# Editing an antibody Fv against a Pseudomonadota HMA domain

A tyrosine, the only one in the target, lies in a loop beside the two helices that form most of the site. The target is an HMA domain-containing protein from Pseudomonadota, possibly one domain of a longer chain, and the binder is an antibody Fv with a heavy chain (HC) and a light chain (LC). All structures and binding effects described here are computational predictions, not measurements.

Target: MITFHVNDMTCGHCAGLINKALKAIDDESKVTVDLERRLVSVVSTQSTIEDIRDAIAEAGYTPTSVEL

Starting design: VH: EVQLVESGAEVKKPGASVKVSCKASGYTSTGRRMHWVRQAPGQRLEWMGWISFLTGSTKYSQKFQDRVTITRDTSASTAYMELSSLRSEDTAIYYCARVPGRHEVNGEPHFILGLAYWGQGTLVTVSS VL: QSALTQPASVSGSPGQSITISCTGTSSDVGRSKEVSWFQQHPGKAPKLMLYDDSNRLSGVSSRFSGSKSGNTASLTISGLQAEDEADYYCSSKAKRGRFVFGGGTKLTVL

Numbering is sequential along each chain and follows no antibody scheme. Residues marked HC or LC are the binder's, and all others are the target's. One helix presents H13, L17, K20 and A24, and the other presents the acidic E50, D51, D54 and E58, followed by the loop holding Y61. At the start, HC R33 and HC K59 form salt bridges with D54 and D51, LC D52 forms one with K20, and CDR-H3 touches L17, G60 and Y61. Each step is made on the running best and compared with it.

Step 1. HC R32K with HC R102K is inferior by the score. HC R32 in CDR-H1 had rested against E58, while HC R102 in CDR-H3 had lain on G60 and Y61 and hydrogen-bonded to the G60 backbone. Lysine keeps the charge but lacks arginine's flat, multi-donor guanidinium group. The variant cannot be placed reliably on the target, so its contacts are unknown and neither edit can be singled out. Both are dropped.

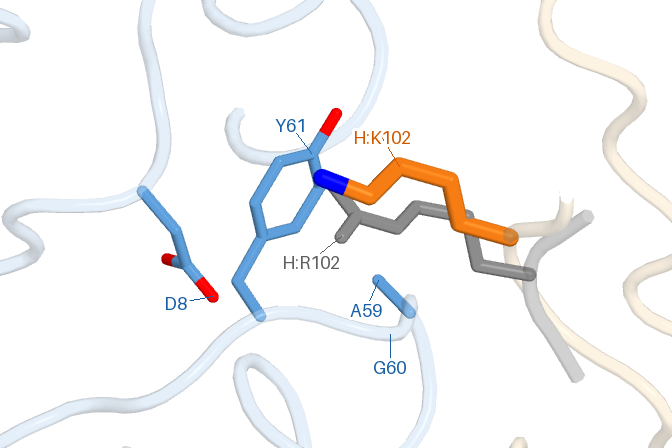
HC R102K near target A59, G60 and Y61, with the old side chain in gray, the new one in orange and target residues in blue. Each close-up shows one of several predicted models, with close polar atoms joined by dashes; only those that persist from model to model count as bonds in the text.

Step 2. HC R102Q with HC L113F is predicted to be neutral. HC Q102 still lies on G60 and Y61, and its hydrogen bond moves to Y61. In CDR-H3, HC L113 had only grazed K20, whereas the phenylalanine meets both L17 and K20. Elsewhere, HC R33 trades a backbone hydrogen bond to E58 for a salt bridge. The two edits may each be harmless or may offset each other, and neither is kept.

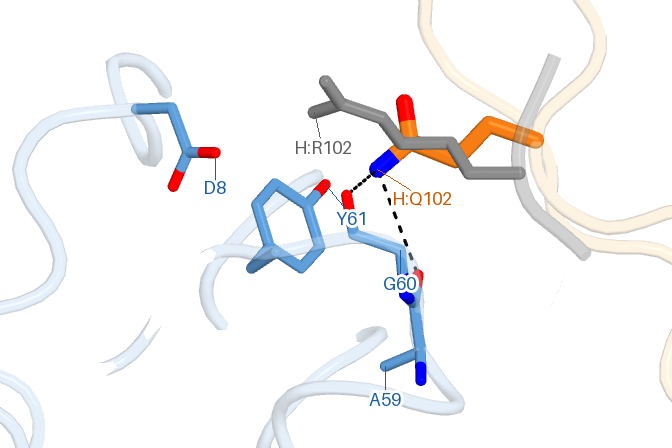
HC R102Q near target A59, G60 and Y61.

Step 3. With HC V99P and HC L113F, computed binding goes up. HC V99, at the base of CDR-H3, had brushed E58, and the proline makes no lasting contact. HC F113 now rests against E58, as does HC F111. HC R33 gains a salt bridge to E58, while HC S52 loses its hydrogen bond to D54. Proline may stiffen the loop as the larger ring fills space, but their shares are not separated here. Both edits enter the running best.

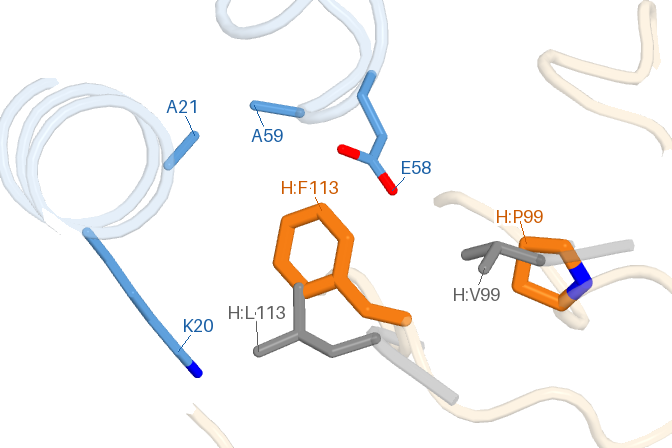
HC V99P and HC L113F near target K20, A21, E58 and A59.

Step 4. LC D52E, in CDR-L2, is expected to hurt. The salt bridge to K20 survives, but LC K33 loses its contact with A24, including a backbone hydrogen bond. The extra methylene may force the light chain to sit slightly differently to keep the ion pair. The aspartate stays.

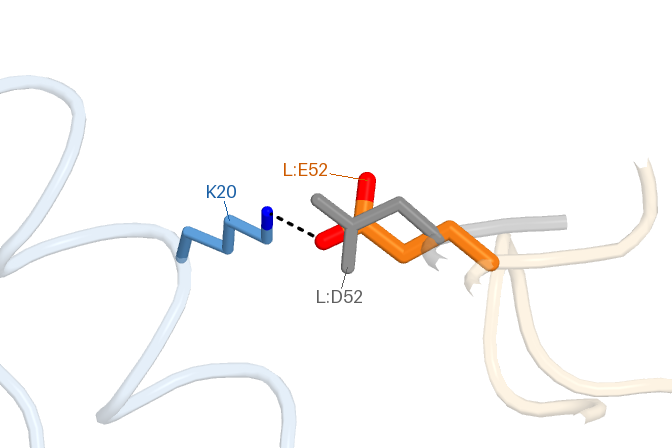
LC D52E beside target K20.

Step 5. LC R96H, in CDR-L3, is predicted to be deleterious. The arginine had formed a salt bridge with D51 and a hydrogen bond to the Q46 backbone. Histidine, shorter and mostly uncharged, makes only a backbone hydrogen bond with D27. The pose shifts, and the bridge from HC K59 to D51 is lost as well, which suggests that the arginine helps anchor the Fv on the acidic helix. The edit is discarded.

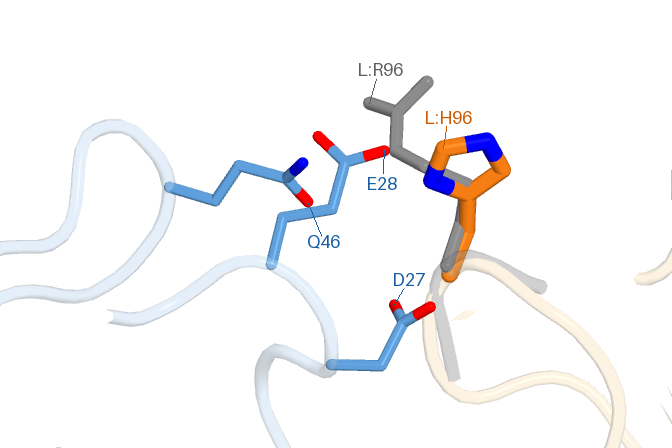
LC R96H near target D27, E28 and Q46, with the old binder laid onto the new pose.

Step 6. LC K93R, also in CDR-L3, leaves computed binding about level. The lysine's salt bridge to E58 gives way to a hydrogen bond with the K23 backbone and contact with A24, and HC R102 stops packing against Y61. These gains and losses appear to balance, and the lysine is retained.

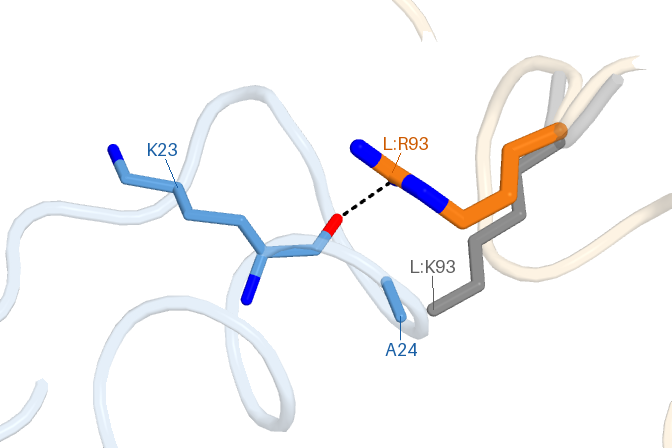
LC K93R near target K23 and A24, with the old binder laid onto the new pose.

Step 7. The LC S27Y variant is inferior by the score. This CDR-L1 serine had no stable contact, and the tyrosine reaches D27. However, HC F113 leaves E58, and the polar bonds around D54 rearrange, with HC S57 losing its hydrogen bond. A bulky ring at the rim may disturb the center more than its new contact is worth. The edit is not kept.

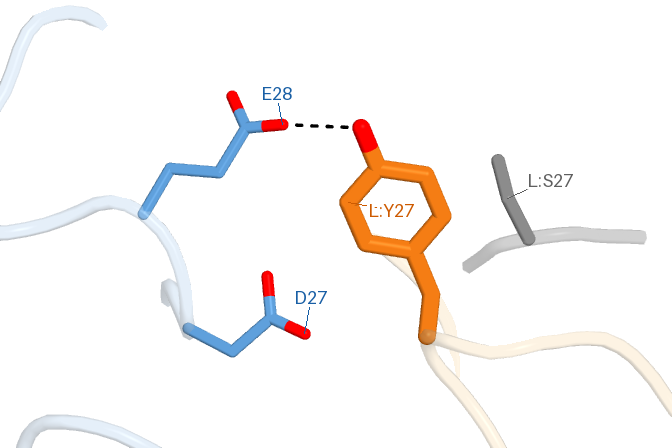
LC S27Y near target D27 and E28, with the old binder laid onto the new pose.

Step 8. HC S57R, in CDR-H2, is predicted to be beneficial. The serine had offered a hydrogen bond to D54. Arginine forms a salt bridge with D54 and lies against both it and E50. A long cationic side chain suits this row of carboxylates, and with no other contact changing, that pairing is the likely source of the gain. The edit joins the running best.

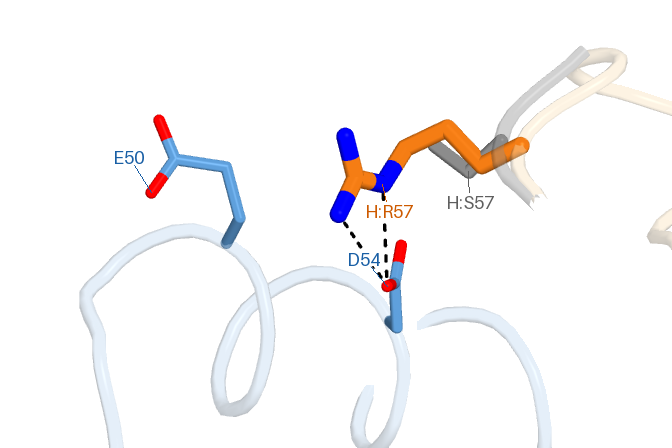
HC S57R beside target E50 and D54.

Step 9. HC H110V makes no appreciable difference to the score. Histidine and valine alike only skim L17 from CDR-H3, although HC R102 picks up a contact with that leucine. The position seems too loosely engaged for a more hydrophobic side chain to pay, and the histidine remains.

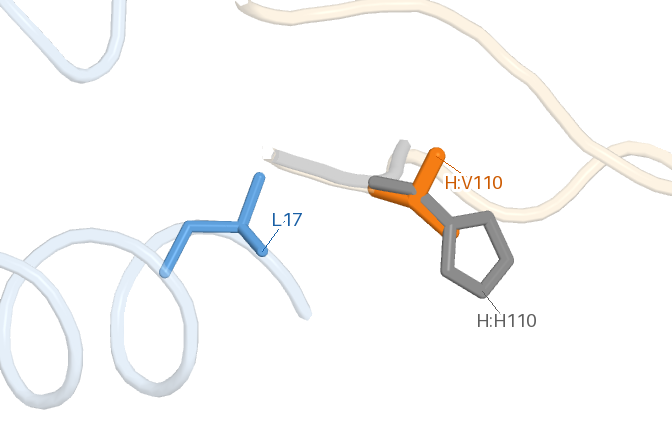
HC H110V near target L17.

Step 10. Computed binding goes down with HC F113H. In the running best, the phenylalanine spans both helices, touching K20, A24 and E58. Histidine holds none of these contacts, and HC F111 loses its backbone hydrogen bond to K20, though HC R57 gains a bridge to D51. The smaller, polar ring probably fits poorly against alanine and the aliphatic stems of lysine and glutamate. The phenylalanine stays.

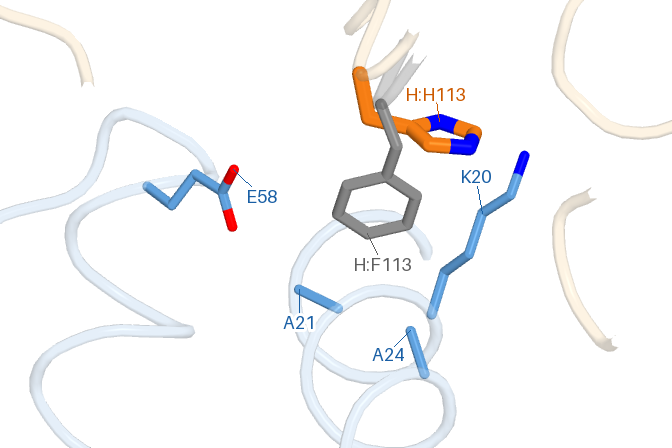
HC F113H near target K20, A21, A24 and E58.

Step 11. HC E108Q, in CDR-H3, is predicted to be neutral. The glutamate had rested against H13, and the glutamine hydrogen-bonds to it. An amide of similar size seems to serve as well as the acid, so the negative charge appears dispensable. The running best is unchanged.

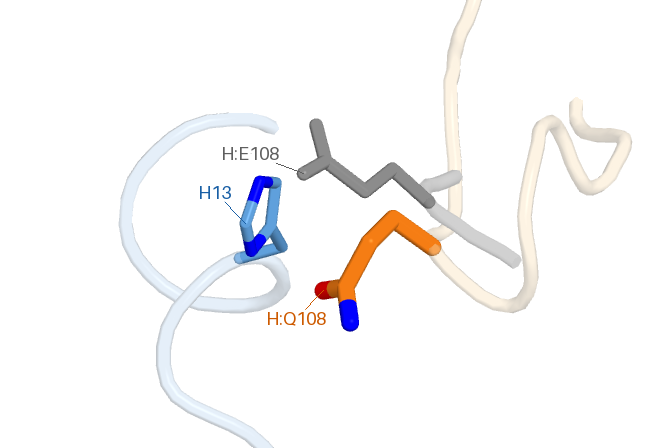
HC E108Q beside target H13.

Step 12. LC S26Y with LC R96Q is far inferior by the score. In CDR-L1, the tyrosine loses the serine's faint contact with D27. LC Q96 gives up the salt bridge to D51 and only grazes I25, while HC F113 and LC K33 both leave A24. New bridges from HC R57 to D51 and from LC R31 to D27 do not compensate. Losing the arginine is a plausible cause given step 5, but the tyrosine may contribute. Both edits are dropped.

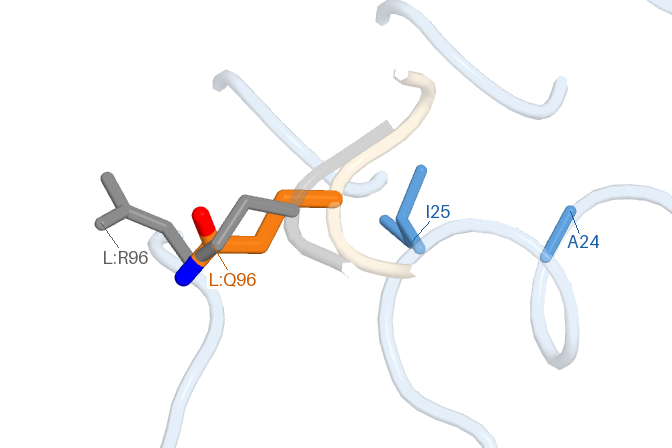
LC R96Q near target A24 and I25, with the old binder laid onto the new pose.

Step 13. HC F111L, in CDR-H3, is expected to help. The phenylalanine had leaned on E58 and A59. Leucine keeps the A59 contact and the backbone hydrogen bond to K20, and now packs against K20 and A21, while HC R102 gains contacts with L17 and G60. The smaller, branched side chain appears to settle better between the helices. This variant becomes the running best.

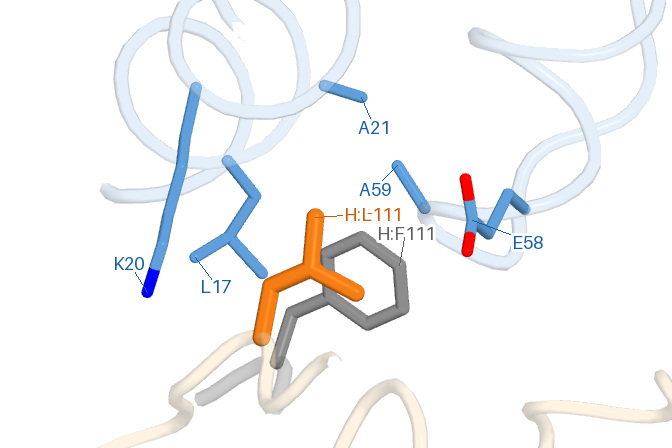
HC F111L among target L17, K20, A21, E58 and A59.

Step 14. HC F113L, a return to the starting residue, is predicted to be deleterious. Leucine keeps the E58 contact but no longer reaches K20 or A24. HC L111 also loses A21, and HC R102 its hydrogen bond to Y61. Together with step 10, this suggests that the position needs both size and nonpolar character, and that the ring contributed in step 3. The reversion is rejected.

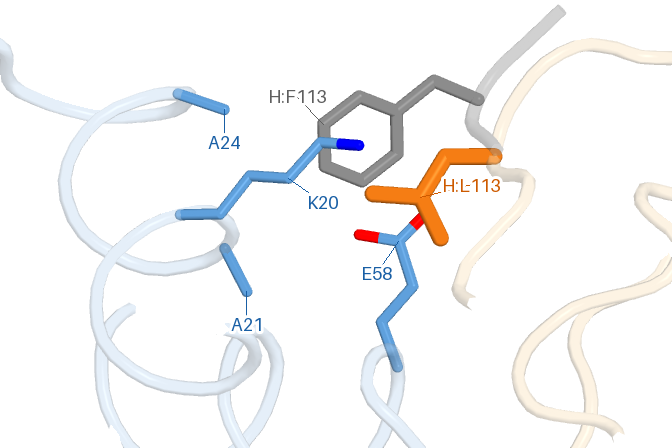
HC F113L near target K20, A21, A24 and E58.

Step 15. When HC P109D is paired with LC K93R, computed binding goes down. The CDR-H3 proline had covered H13 and L17, whereas aspartate makes only a backbone hydrogen bond with H13. LC R93 reproduces the lysine's A24 contact and E58 salt bridge. Since LC K93R alone was neutral in step 6, on an earlier design, putting a charge in place of nonpolar packing on L17 is the likelier cause. Neither edit is kept.

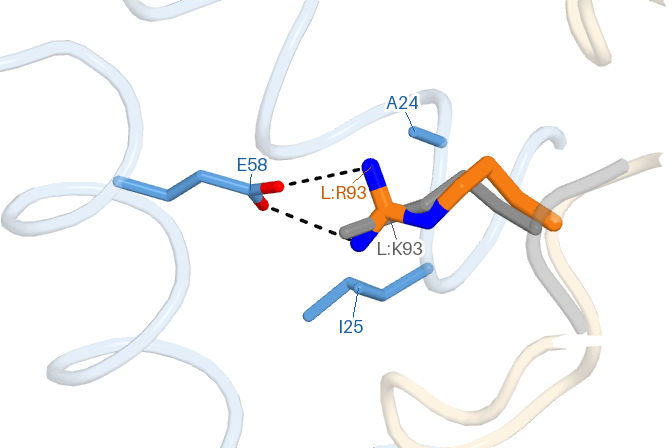
LC K93R near target A24, I25 and E58.

Step 16. LC S26R scores about the same as the running best. The serine lies just at the edge of D27, and the arginine finds no steady partner despite that nearby acid. With no ion pair formed, the added charge seems to offer nothing, and it is not adopted.

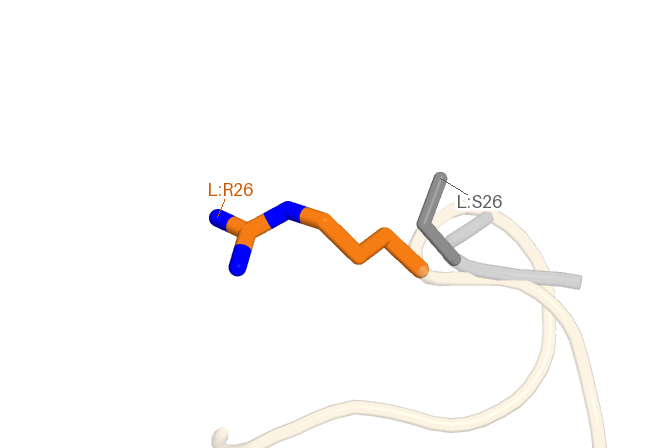
LC S26R, with no target residue close enough to be drawn.

Step 17. HC G31I, in CDR-H1, is expected neither to help nor to hurt. The position has no consistent contact with the target as glycine or as isoleucine, so the added bulk presumably goes unused. The glycine is retained.

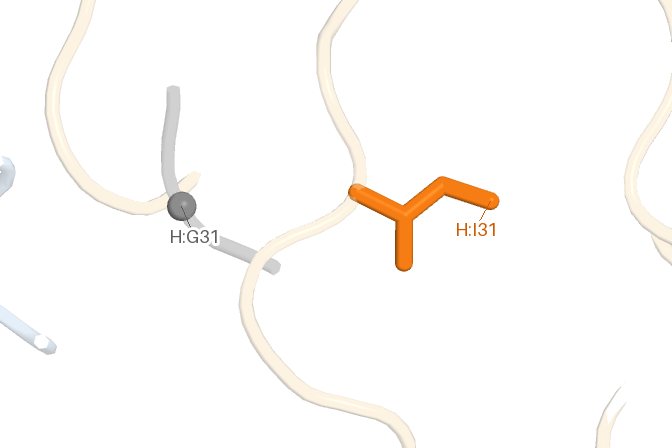
HC G31I, with the old binder laid onto the new pose and no target residue close enough to be drawn.

Step 18. Computed binding is essentially unchanged by LC S26D. The aspartate makes no sustained contact, and the only gain elsewhere is LC K95 touching Q46. Opposite charges giving the same result suggest that this position lies outside the working interface. The serine stays.

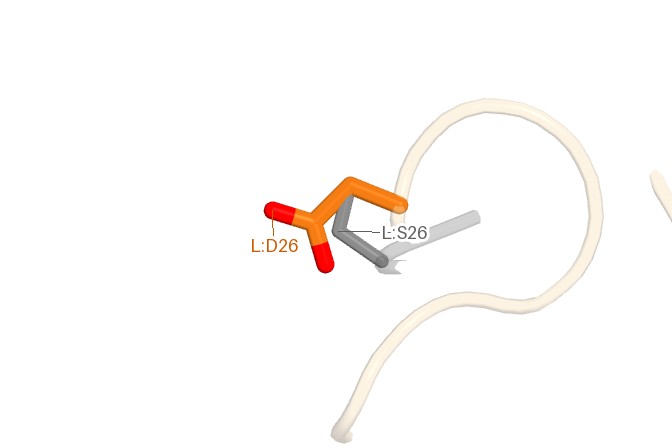
LC S26D, with no target residue close enough to be drawn.

The best design overall is the one from step 13, carrying HC S57R, HC V99P, HC F111L and HC L113F with an unedited light chain. It is far superior to the starting design by the score, and its interface is predicted with confidence.

Final design: VH: EVQLVESGAEVKKPGASVKVSCKASGYTSTGRRMHWVRQAPGQRLEWMGWISFLTGRTKYSQKFQDRVTITRDTSASTAYMELSSLRSEDTAIYYCARPPGRHEVNGEPHLIFGLAYWGQGTLVTVSS VL: QSALTQPASVSGSPGQSITISCTGTSSDVGRSKEVSWFQQHPGKAPKLMLYDDSNRLSGVSSRFSGSKSGNTASLTISGLQAEDEADYYCSSKAKRGRFVFGGGTKLTVL

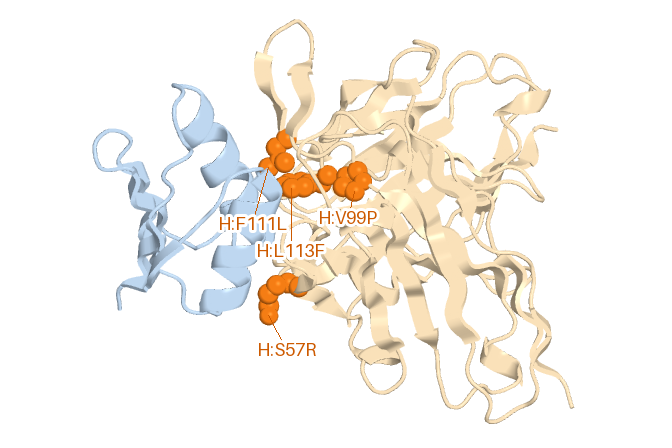
The final complex, with the target in pale blue, the binder in pale orange and side chains that differ from the start as orange spheres.

The predictions favor a binder that meets the acidic helix with long, positive side chains. HC R57 pairs with D54, LC R96 and HC K59 with D51, and HC R33 and LC K93 with E58, where arginine can stand in for the lysine. On the other helix, K20 is better served by the short acid LC D52 than by glutamate.

Between the helices, the predictions favor nonpolar side chains sized to their positions: leucine at HC 111 against K20, A21 and A59, and phenylalanine at HC 113 across K20, A24 and E58. Proline at HC 109 covers H13 and L17, and HC R102 lies along G60 and Y61. HC P99 accompanies this arrangement, though its own effect is not isolated.

The changes to avoid, on these predictions, are loss of the arginine at LC 96, a smaller or polar residue at HC 113, tyrosine at LC 27, the paired lysines at HC 32 and HC 102, and probably an acid at HC 109. The single edits tried at HC 31, HC 108, HC 110 and LC 26 offer no computed gain.